# A minibinder against ribonuclease P protein component 3

The target was ribonuclease P protein component 3 from a Thorarchaeota archaeon, a subunit of the enzyme that trims precursor tRNAs.

Target sequence: MVTDLYVHATETNVDLFAQMASALGIDTIAAPSPQDADPVRYLDRVKIVRRVDLRGKIISALKTQTLQNRRCAVILAVPLRGVNTANWAAEDPRIDLLTVTSTNREHQLKTTTAHLAADGDTALEIPLRPLVINRGLDRSLILKAFREAVSVALSAGMQVVISSHARHPLEMRSGPAIEFVGTILELDRKYCRDAMRWADNRISRNEQRLDPDFIAPGLEVVRRGVHR

Starting binder, 79 residues: NSKDDIKEDMKIQIKIMMKDAMKLLKEILEDIKEELKNNKKLSKEDIEYFKQIEKEIEENIEKAMKELEDFEEFEEFFQ

A model of the two together, with the target as the first chain:
Amino acid sequence: MVTDLYVHATETNVDLFAQMASALGIDTIAAPSPQDADPVRYLDRVKIVRRVDLRGKIISALKTQTLQNRRCAVILAVPLRGVNTANWAAEDPRIDLLTVTSTNREHQLKTTTAHLAADGDTALEIPLRPLVINRGLDRSLILKAFREAVSVALSAGMQVVISSHARHPLEMRSGPAIEFVGTILELDRKYCRDAMRWADNRISRNEQRLDPDFIAPGLEVVRRGVHR
Amino acid sequence: NSKDDIKEDMKIQIKIMMKDAMKLLKEILEDIKEELKNNKKLSKEDIEYFKQIEKEIEENIEKAMKELEDFEEFEEFFQ
Repeated sequence: MVTDLYVHATETNVDLFAQMASALGIDTIAAPSPQDADPVRYLDRVKIVRRVDLRGKIISALKTQTLQNRRCAVILAVPLRGVNTANWAAEDPRIDLLTVTSTNREHQLKTTTAHLAADGDTALEIPLRPLVINRGLDRSLILKAFREAVSVALSAGMQVVISSHARHPLEMRSGPAIEFVGTILELDRKYCRDAMRWADNRISRNEQRLDPDFIAPGLEVVRRGVHR
Repeated sequence: NSKDDIKEDMKIQIKIMMKDAMKLLKEILEDIKEELKNNKKLSKEDIEYFKQIEKEIEENIEKAMKELEDFEEFEEFFQ
């Protein structure tokens, strides 16, 4: 199972992303979608799940966004911006990803955050696109920041995943291509394959939140039949 | 038959994506080499770090090239 946890699809081009995913052997992609769209869709046998990236730094506002999206989003992500919001996100079981978004030292993954995320089963997301579209010193510094974040995550036992963050289907990469890129981020190829499996398992688990009978993780309303 | 054609198309796509990944690694390597040559905004610690990354990237490109060669030899054997 090969999963890309972020493509920047719109409703006008999502079919082009699905066609590229099919051609690359990618089984599942996560993308933003309108609130009235099905949070799980299939195009060209590619599974497309709704992803929401939370906005802002105020924890009470982030909690509100989490509540508003828990029944309509499969993947919730928080960009790394500062230790307080990152620690909250790492501890909240509804948050799936902490995304590296800049080379700013204040936005770097801290050891304490990585330990919280390891315990909370929150993954560090490394976006590929910044390495693809930048050049020169900027690209070299981005690579350093990614390697430092991966080192911190791995030392704490925090899961690491790589996603394309593609804004155009041509920016997407196959599983084997991600494995090669992972090797310059201090990840071996087996780890990269296992991370895509983690992503697939996480998506399957999170689809339970879309069930109308779902109340909270590990708590379900009993109806006609057996529920978990 | 179309099943064999799909399988062959996937193998061609995998080769293209592997070569594209190597191209990206080579571009990253060239950036690092250029920054090391200029030394304009790098601290001593950054210079040491980028020299280490340069070596790691060169080794990974060599490994990727060997795997592509082995993949191509395997296909020729079974044709």

The site was mostly helical. It combined hydrophobic target residues (L24, V132, L137, F180, I184) with basic ones (R139, K144, R147), and the binder laid two helices across it. All structures and binding outcomes here were computed predictions, not measurements.

Each variant was built on and compared with the template, the best design up to that point. Mutations always refer to the binder.

## E27->Y and L42->Q

E27->Y with L42->Q made the binder far less sticky toward the target in the prediction. Binder E27 had formed salt bridges with target R135 and R139, while L42 only grazed target L137. The variant could not be placed reliably, so losing the charge pairing was only a possible cause.

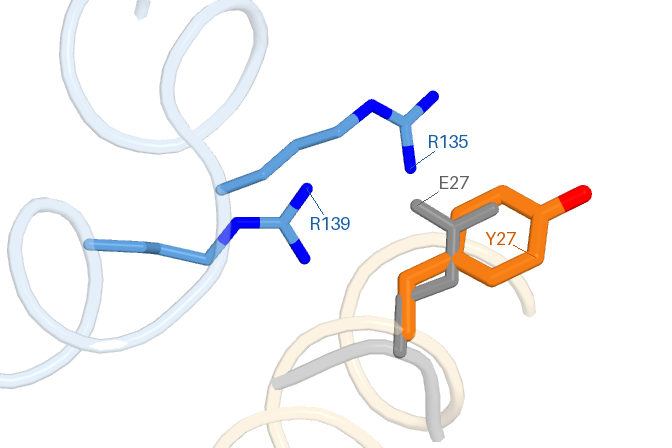
E27->Y beside target R135 and R139, with the old side chain gray, the new one orange and target residues blue. Only one of the repeated predictions is pictured each time, with dashes for its possible hydrogen bonds; only those that persist from model to model count as bonds in the text.

## Q13->E

The Q13->E variant was predicted to bind less tightly than the template. Glutamine had brushed target A23, whereas glutamate found no lasting partner. Binder L42 gained packing on target L137, and these small shifts did not explain the decline.

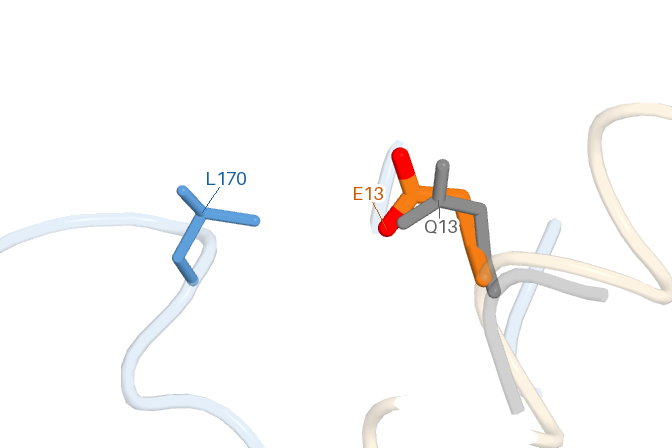
Q13->E near target L170, with the old binder laid onto the new pose.

## M17->H and A64->M

M17->H with A64->M weakened predicted affinity. Binder M17 had packed against target L24 and S174, but histidine kept only L24. Position 64 touched target F180 before and after, and either mutation could have been responsible.

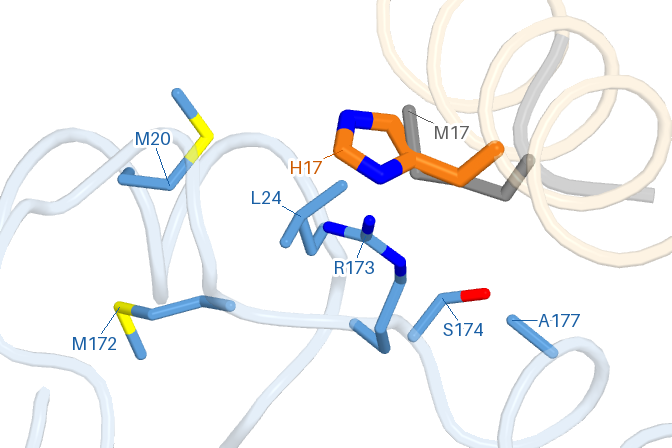
M17->H among target L24, R173 and S174.

## D31->N and Y49->G

The variant with D31->N and Y49->G showed essentially unchanged predicted binding and was not kept. Binder N31 retained the hydrogen bond to the target G136 backbone, traded a salt bridge with R139 for packing, and added a hydrogen bond to S140. Glycine lost the tyrosine's contacts with target K144 and R147. New packing by binder E35, F50 and I53 may have compensated.

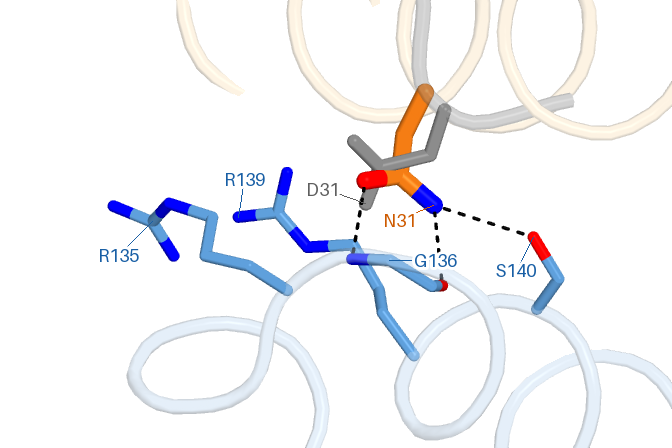
D31->N beside target G136, R139 and S140.

## L24->I and L25->F

Together, L24->I and L25->F were predicted to be highly detrimental to binding. The binder's leucines had rested on target V132 and I184, respectively. Branching near the backbone or a rigid ring may have fitted poorly, but no dependable pose emerged to show which.

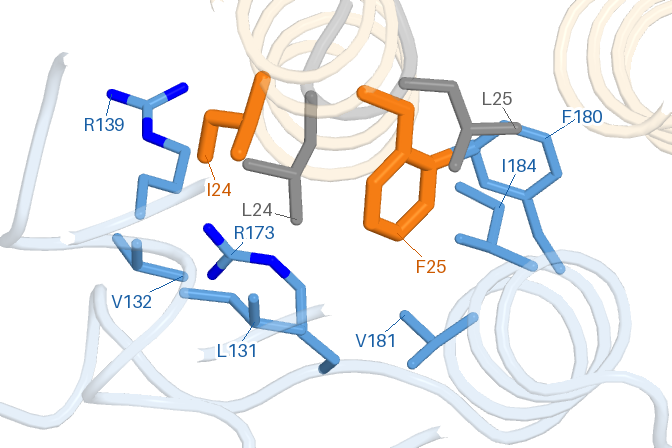
L24->I and L25->F near target V132, F180 and I184.

## F50->W

F50->W left the modelled binder less sticky. The larger ring kept target S140 and K144 but lost L141, and binder E35 lost its hydrogen bond to the target L137 backbone. The extra bulk may have disturbed the local fit.

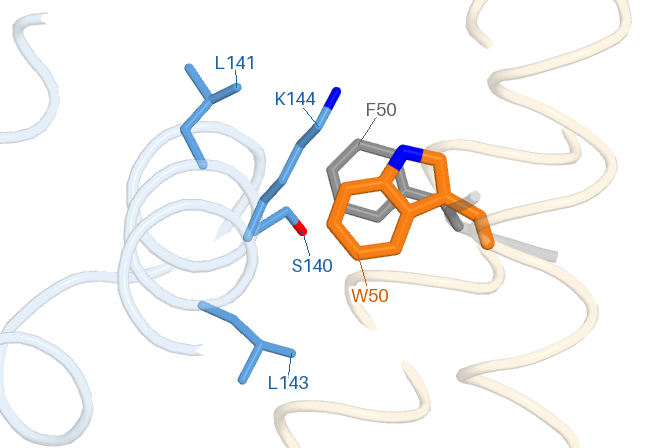
F50->W against target S140, L141 and K144.

## D31->H and D46->Q

With D31->H and D46->Q, the complex was predicted to be far weaker than the template's. These mutations removed the acids paired with target R139 and K144, and the resulting pose was uncertain. Since asparagine had been tolerated at binder position 31, histidine's bulk or the loss of D46 seemed likelier causes than the charge at 31 alone.

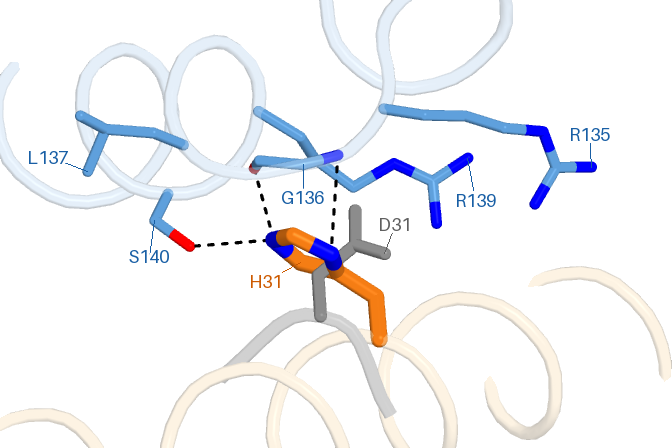
D31->H near target G136 and R139.

## M17->Q and D20->N

M17->Q with D20->N improved predicted affinity, and this variant became the template. Binder Q17 kept target L24 and packed on R173 in place of S174, perhaps because a flexible polar side chain suited that loop. Binder position 20 had no persistent contact either way, though removing its charge could also have mattered.

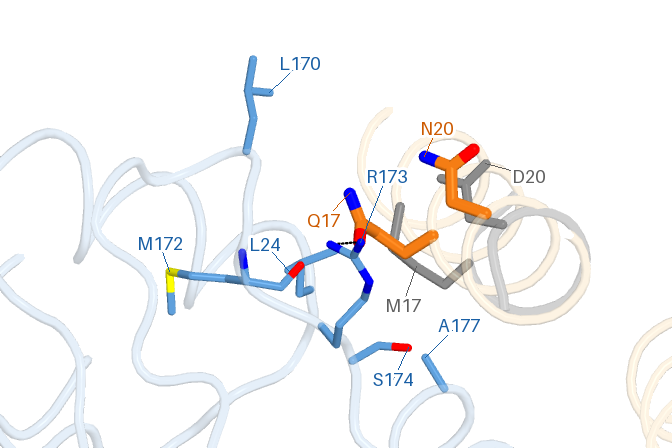
M17->Q and D20->N near target L24, R173 and S174.

## E27->D

The E27->D variant showed about the same computed binding and was set aside. The shorter acid barely reached target R139, giving up the salt bridge, while binder Q17 gained a hydrogen bond to the target M172 backbone. That salt bridge therefore appeared dispensable, at least with the charge retained.

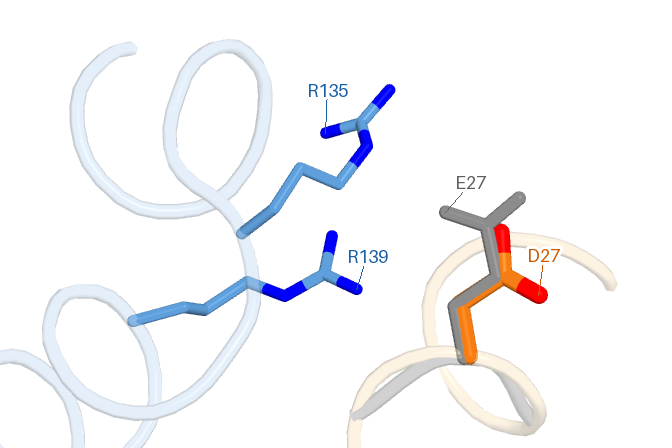
E27->D beside target R135 and R139.

## L24->F and A64->D

L24->F with A64->D was predicted to harm binding. Binder F24 extended beyond target V132 to L131 and V181. However, D64 put a charge against target F180, plausibly at a cost, and binder E67 lost its packing on that ring.

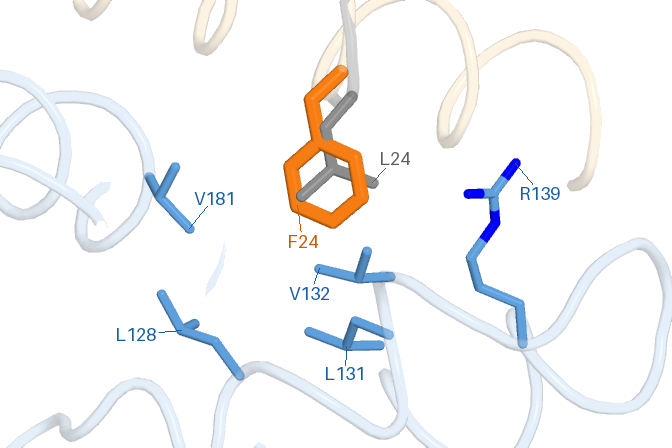
L24->F among target L131, V132 and V181.

## L24->W and E35->M

L24->W with E35->M made the binder much less sticky in the model. Tryptophan also reached target L131 and V181, while methionine packed on target L137 and S140 without glutamate's backbone hydrogen bond. Binder Q13, A21 and E67 lost their contacts with target A23, A177 and F180, respectively, suggesting that the binder had shifted.

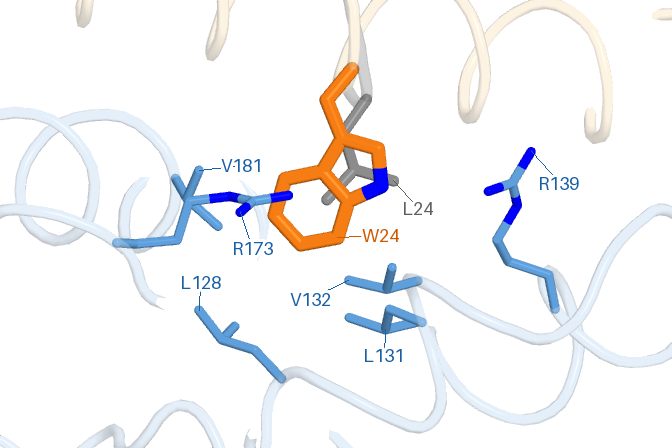
L24->W among target L131, V132 and V181.

## D46->H

The D46->H variant was expected to bind less tightly than the template. Histidine packed on target L141 and K144 but lost the salt bridge to that lysine. Because this mutation stood alone, it suggested that the charge pair was worth more than the added packing.

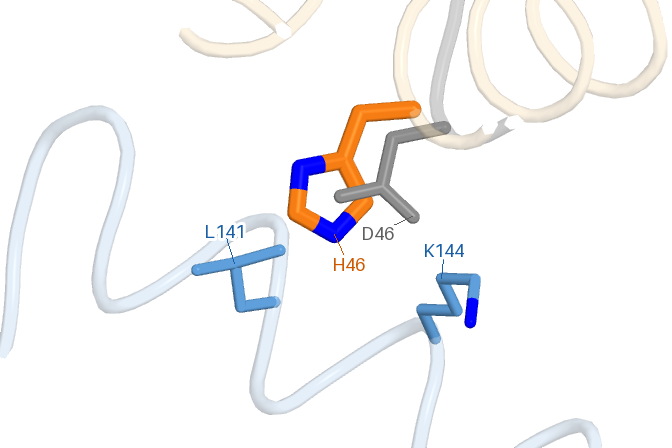
D46->H beside target L141 and K144.

## L25->M and E35->Q

L25->M with E35->Q raised predicted affinity, and both were carried into the template. Binder M25 kept target I184 and added F180, as a longer, flexible hydrophobic side chain might. Binder Q35 still packed on target L137 without the backbone hydrogen bond. Neither mutation was tested alone.

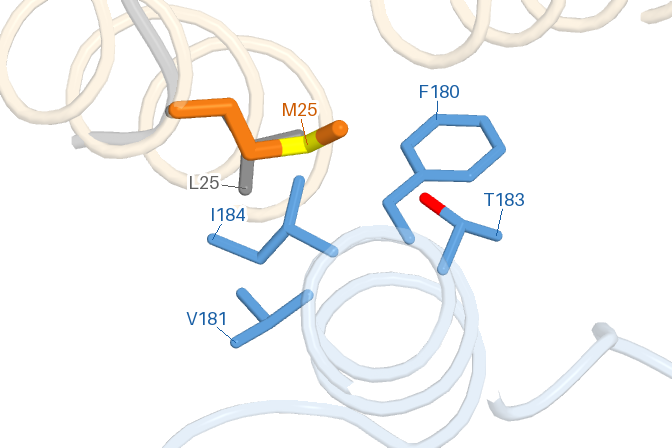
L25->M against target F180 and I184.

## M25->E and F50->L

The variant with M25->E and F50->L showed far poorer predicted binding and had no reliable pose. Binder M25 had covered target F180 and I184, and F50 had lain on target S140 and K144. An acid on the hydrophobic patch was a plausible cause, as was losing the ring.

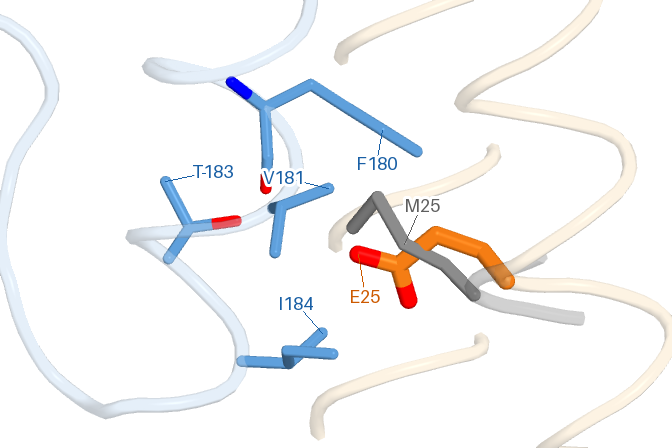
M25->E near target F180 and I184.

## Q17->W and L68->I

Q17->W with L68->I was predicted to be detrimental to binding. Tryptophan kept target L24 and S174 but lost R173 and the hydrogen bond to the M172 backbone. Binder position 68 came away from target F180, and binder M18 from target P176, so the cause remained unresolved.

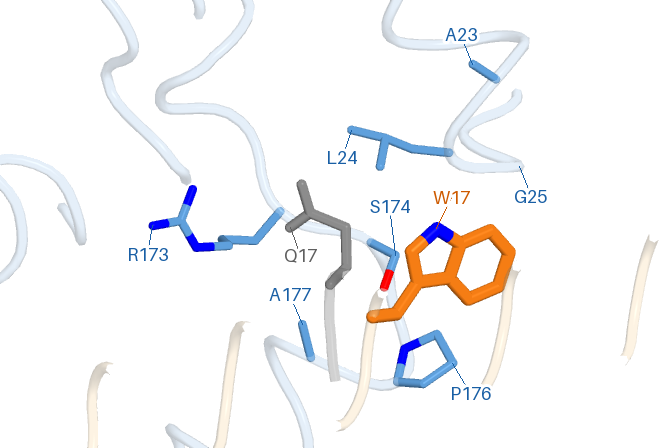
Q17->W near target L24, R173 and S174.

## A21->W and Q35->L

A21->W with Q35->L sharply reduced the binder's predicted stickiness. Alanine had sat against target A177, whereas tryptophan packed on F180 and V181 and hydrogen-bonded to the F180 backbone. Binder M18, M25 and L68 lost contacts, suggesting crowding. Position 35 stayed on target L137.

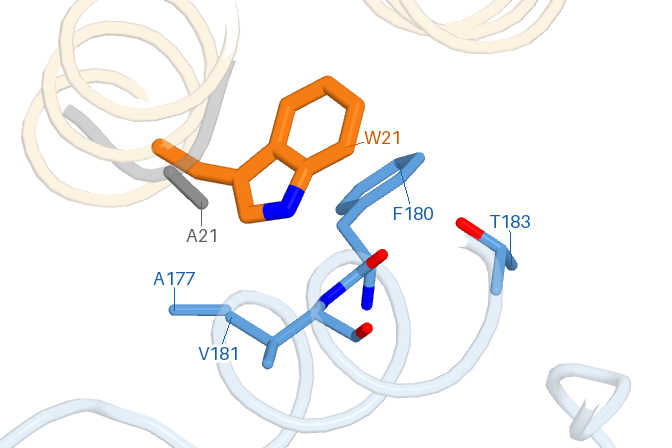
A21->W among target A177, F180 and V181.

## N60->Q

The N60->Q variant was predicted to bind more tightly and became the template. Glutamine kept the packing on target T183 but lost the hydrogen bond to its backbone. Binder I28 gained target L131, while binder L68 left target F180. The binder may have seated better, though the contacts offered no clear explanation.

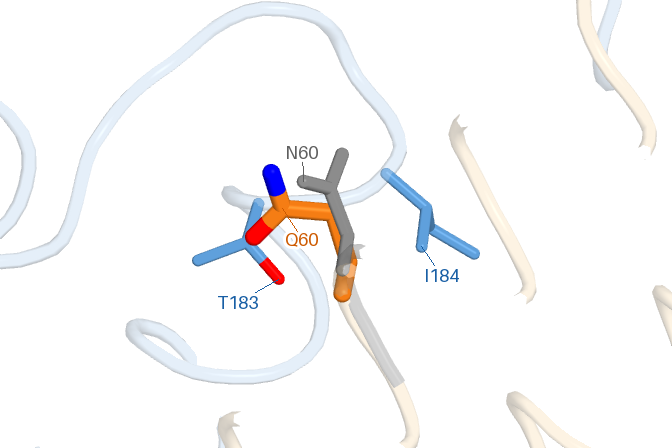
N60->Q beside target T183 and I184.

## L24->V and D46->V

L24->V with D46->V greatly weakened predicted affinity. Binder V24 still touched target V132, but V46 lost the salt bridge and only skimmed target L141 and K144. Binder I28 lost target L143, and binder E56 came near the like-charged target E186. The decline was consistent with the earlier replacements at both positions.

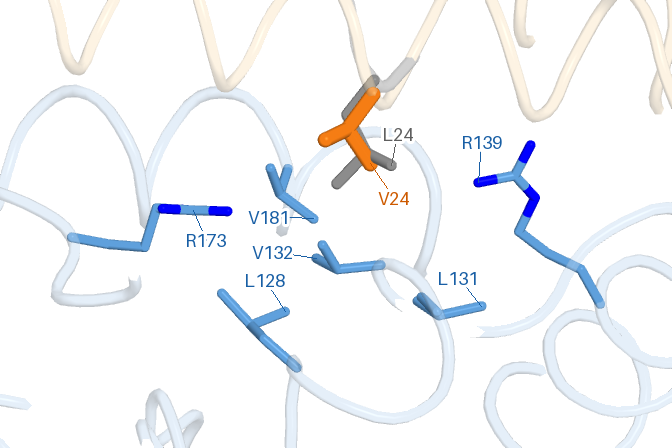
L24->V near target L131, V132 and V181.

## The final design

The best design carried M17->Q, D20->N, L25->M, E35->Q and N60->Q. It was predicted to bind far better than the starting binder, with a confidently modelled interface.

Final sequence: NSKDDIKEDMKIQIKIQMKNAMKLMKEILEDIKEQLKNNKKLSKEDIEYFKQIEKEIEEQIEKAMKELEDFEEFEEFFQ

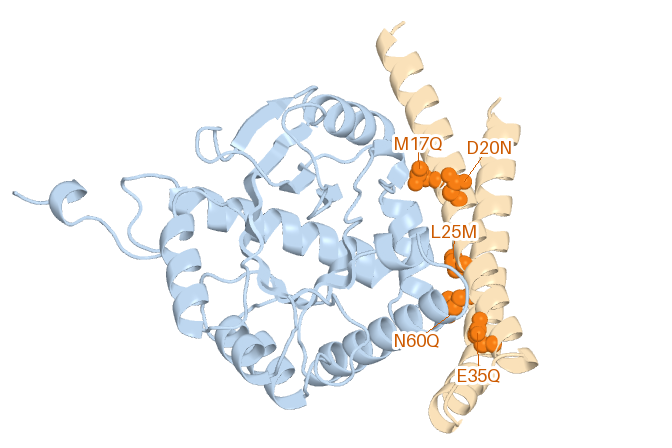
The final complex, with the target pale blue, the binder pale orange and the side chains changed from the start as orange spheres.

## What this target wants from a binder

The predictions favored moderately sized hydrophobic side chains at the center: binder L24 on target V132, M25 on target F180 and I184, and I28 and I57 also on target I184. Small alanines at binder positions 21 and 64 lay against target F180. Every variant that replaced binder L24, A21 or A64 fared worse, although each carried a second mutation.

On the basic side of the site, the clearest preferences were for an acid at binder position 46, facing target K144, and phenylalanine over tryptophan at binder position 50. Binder E27 and D31 paired with target R139 but tolerated conservative changes. The salt bridges from binder E56 and E67 to target R147 and R189 were not tested.

At the edges, the predictions favored glutamine at binder position 60 and, in paired mutations, at 17 and 35. They argued against tryptophan at every position tried, against glutamate at binder position 13 and, less certainly, against acids facing target F180. Extra contacts from a bulkier side chain often came with weaker predicted binding.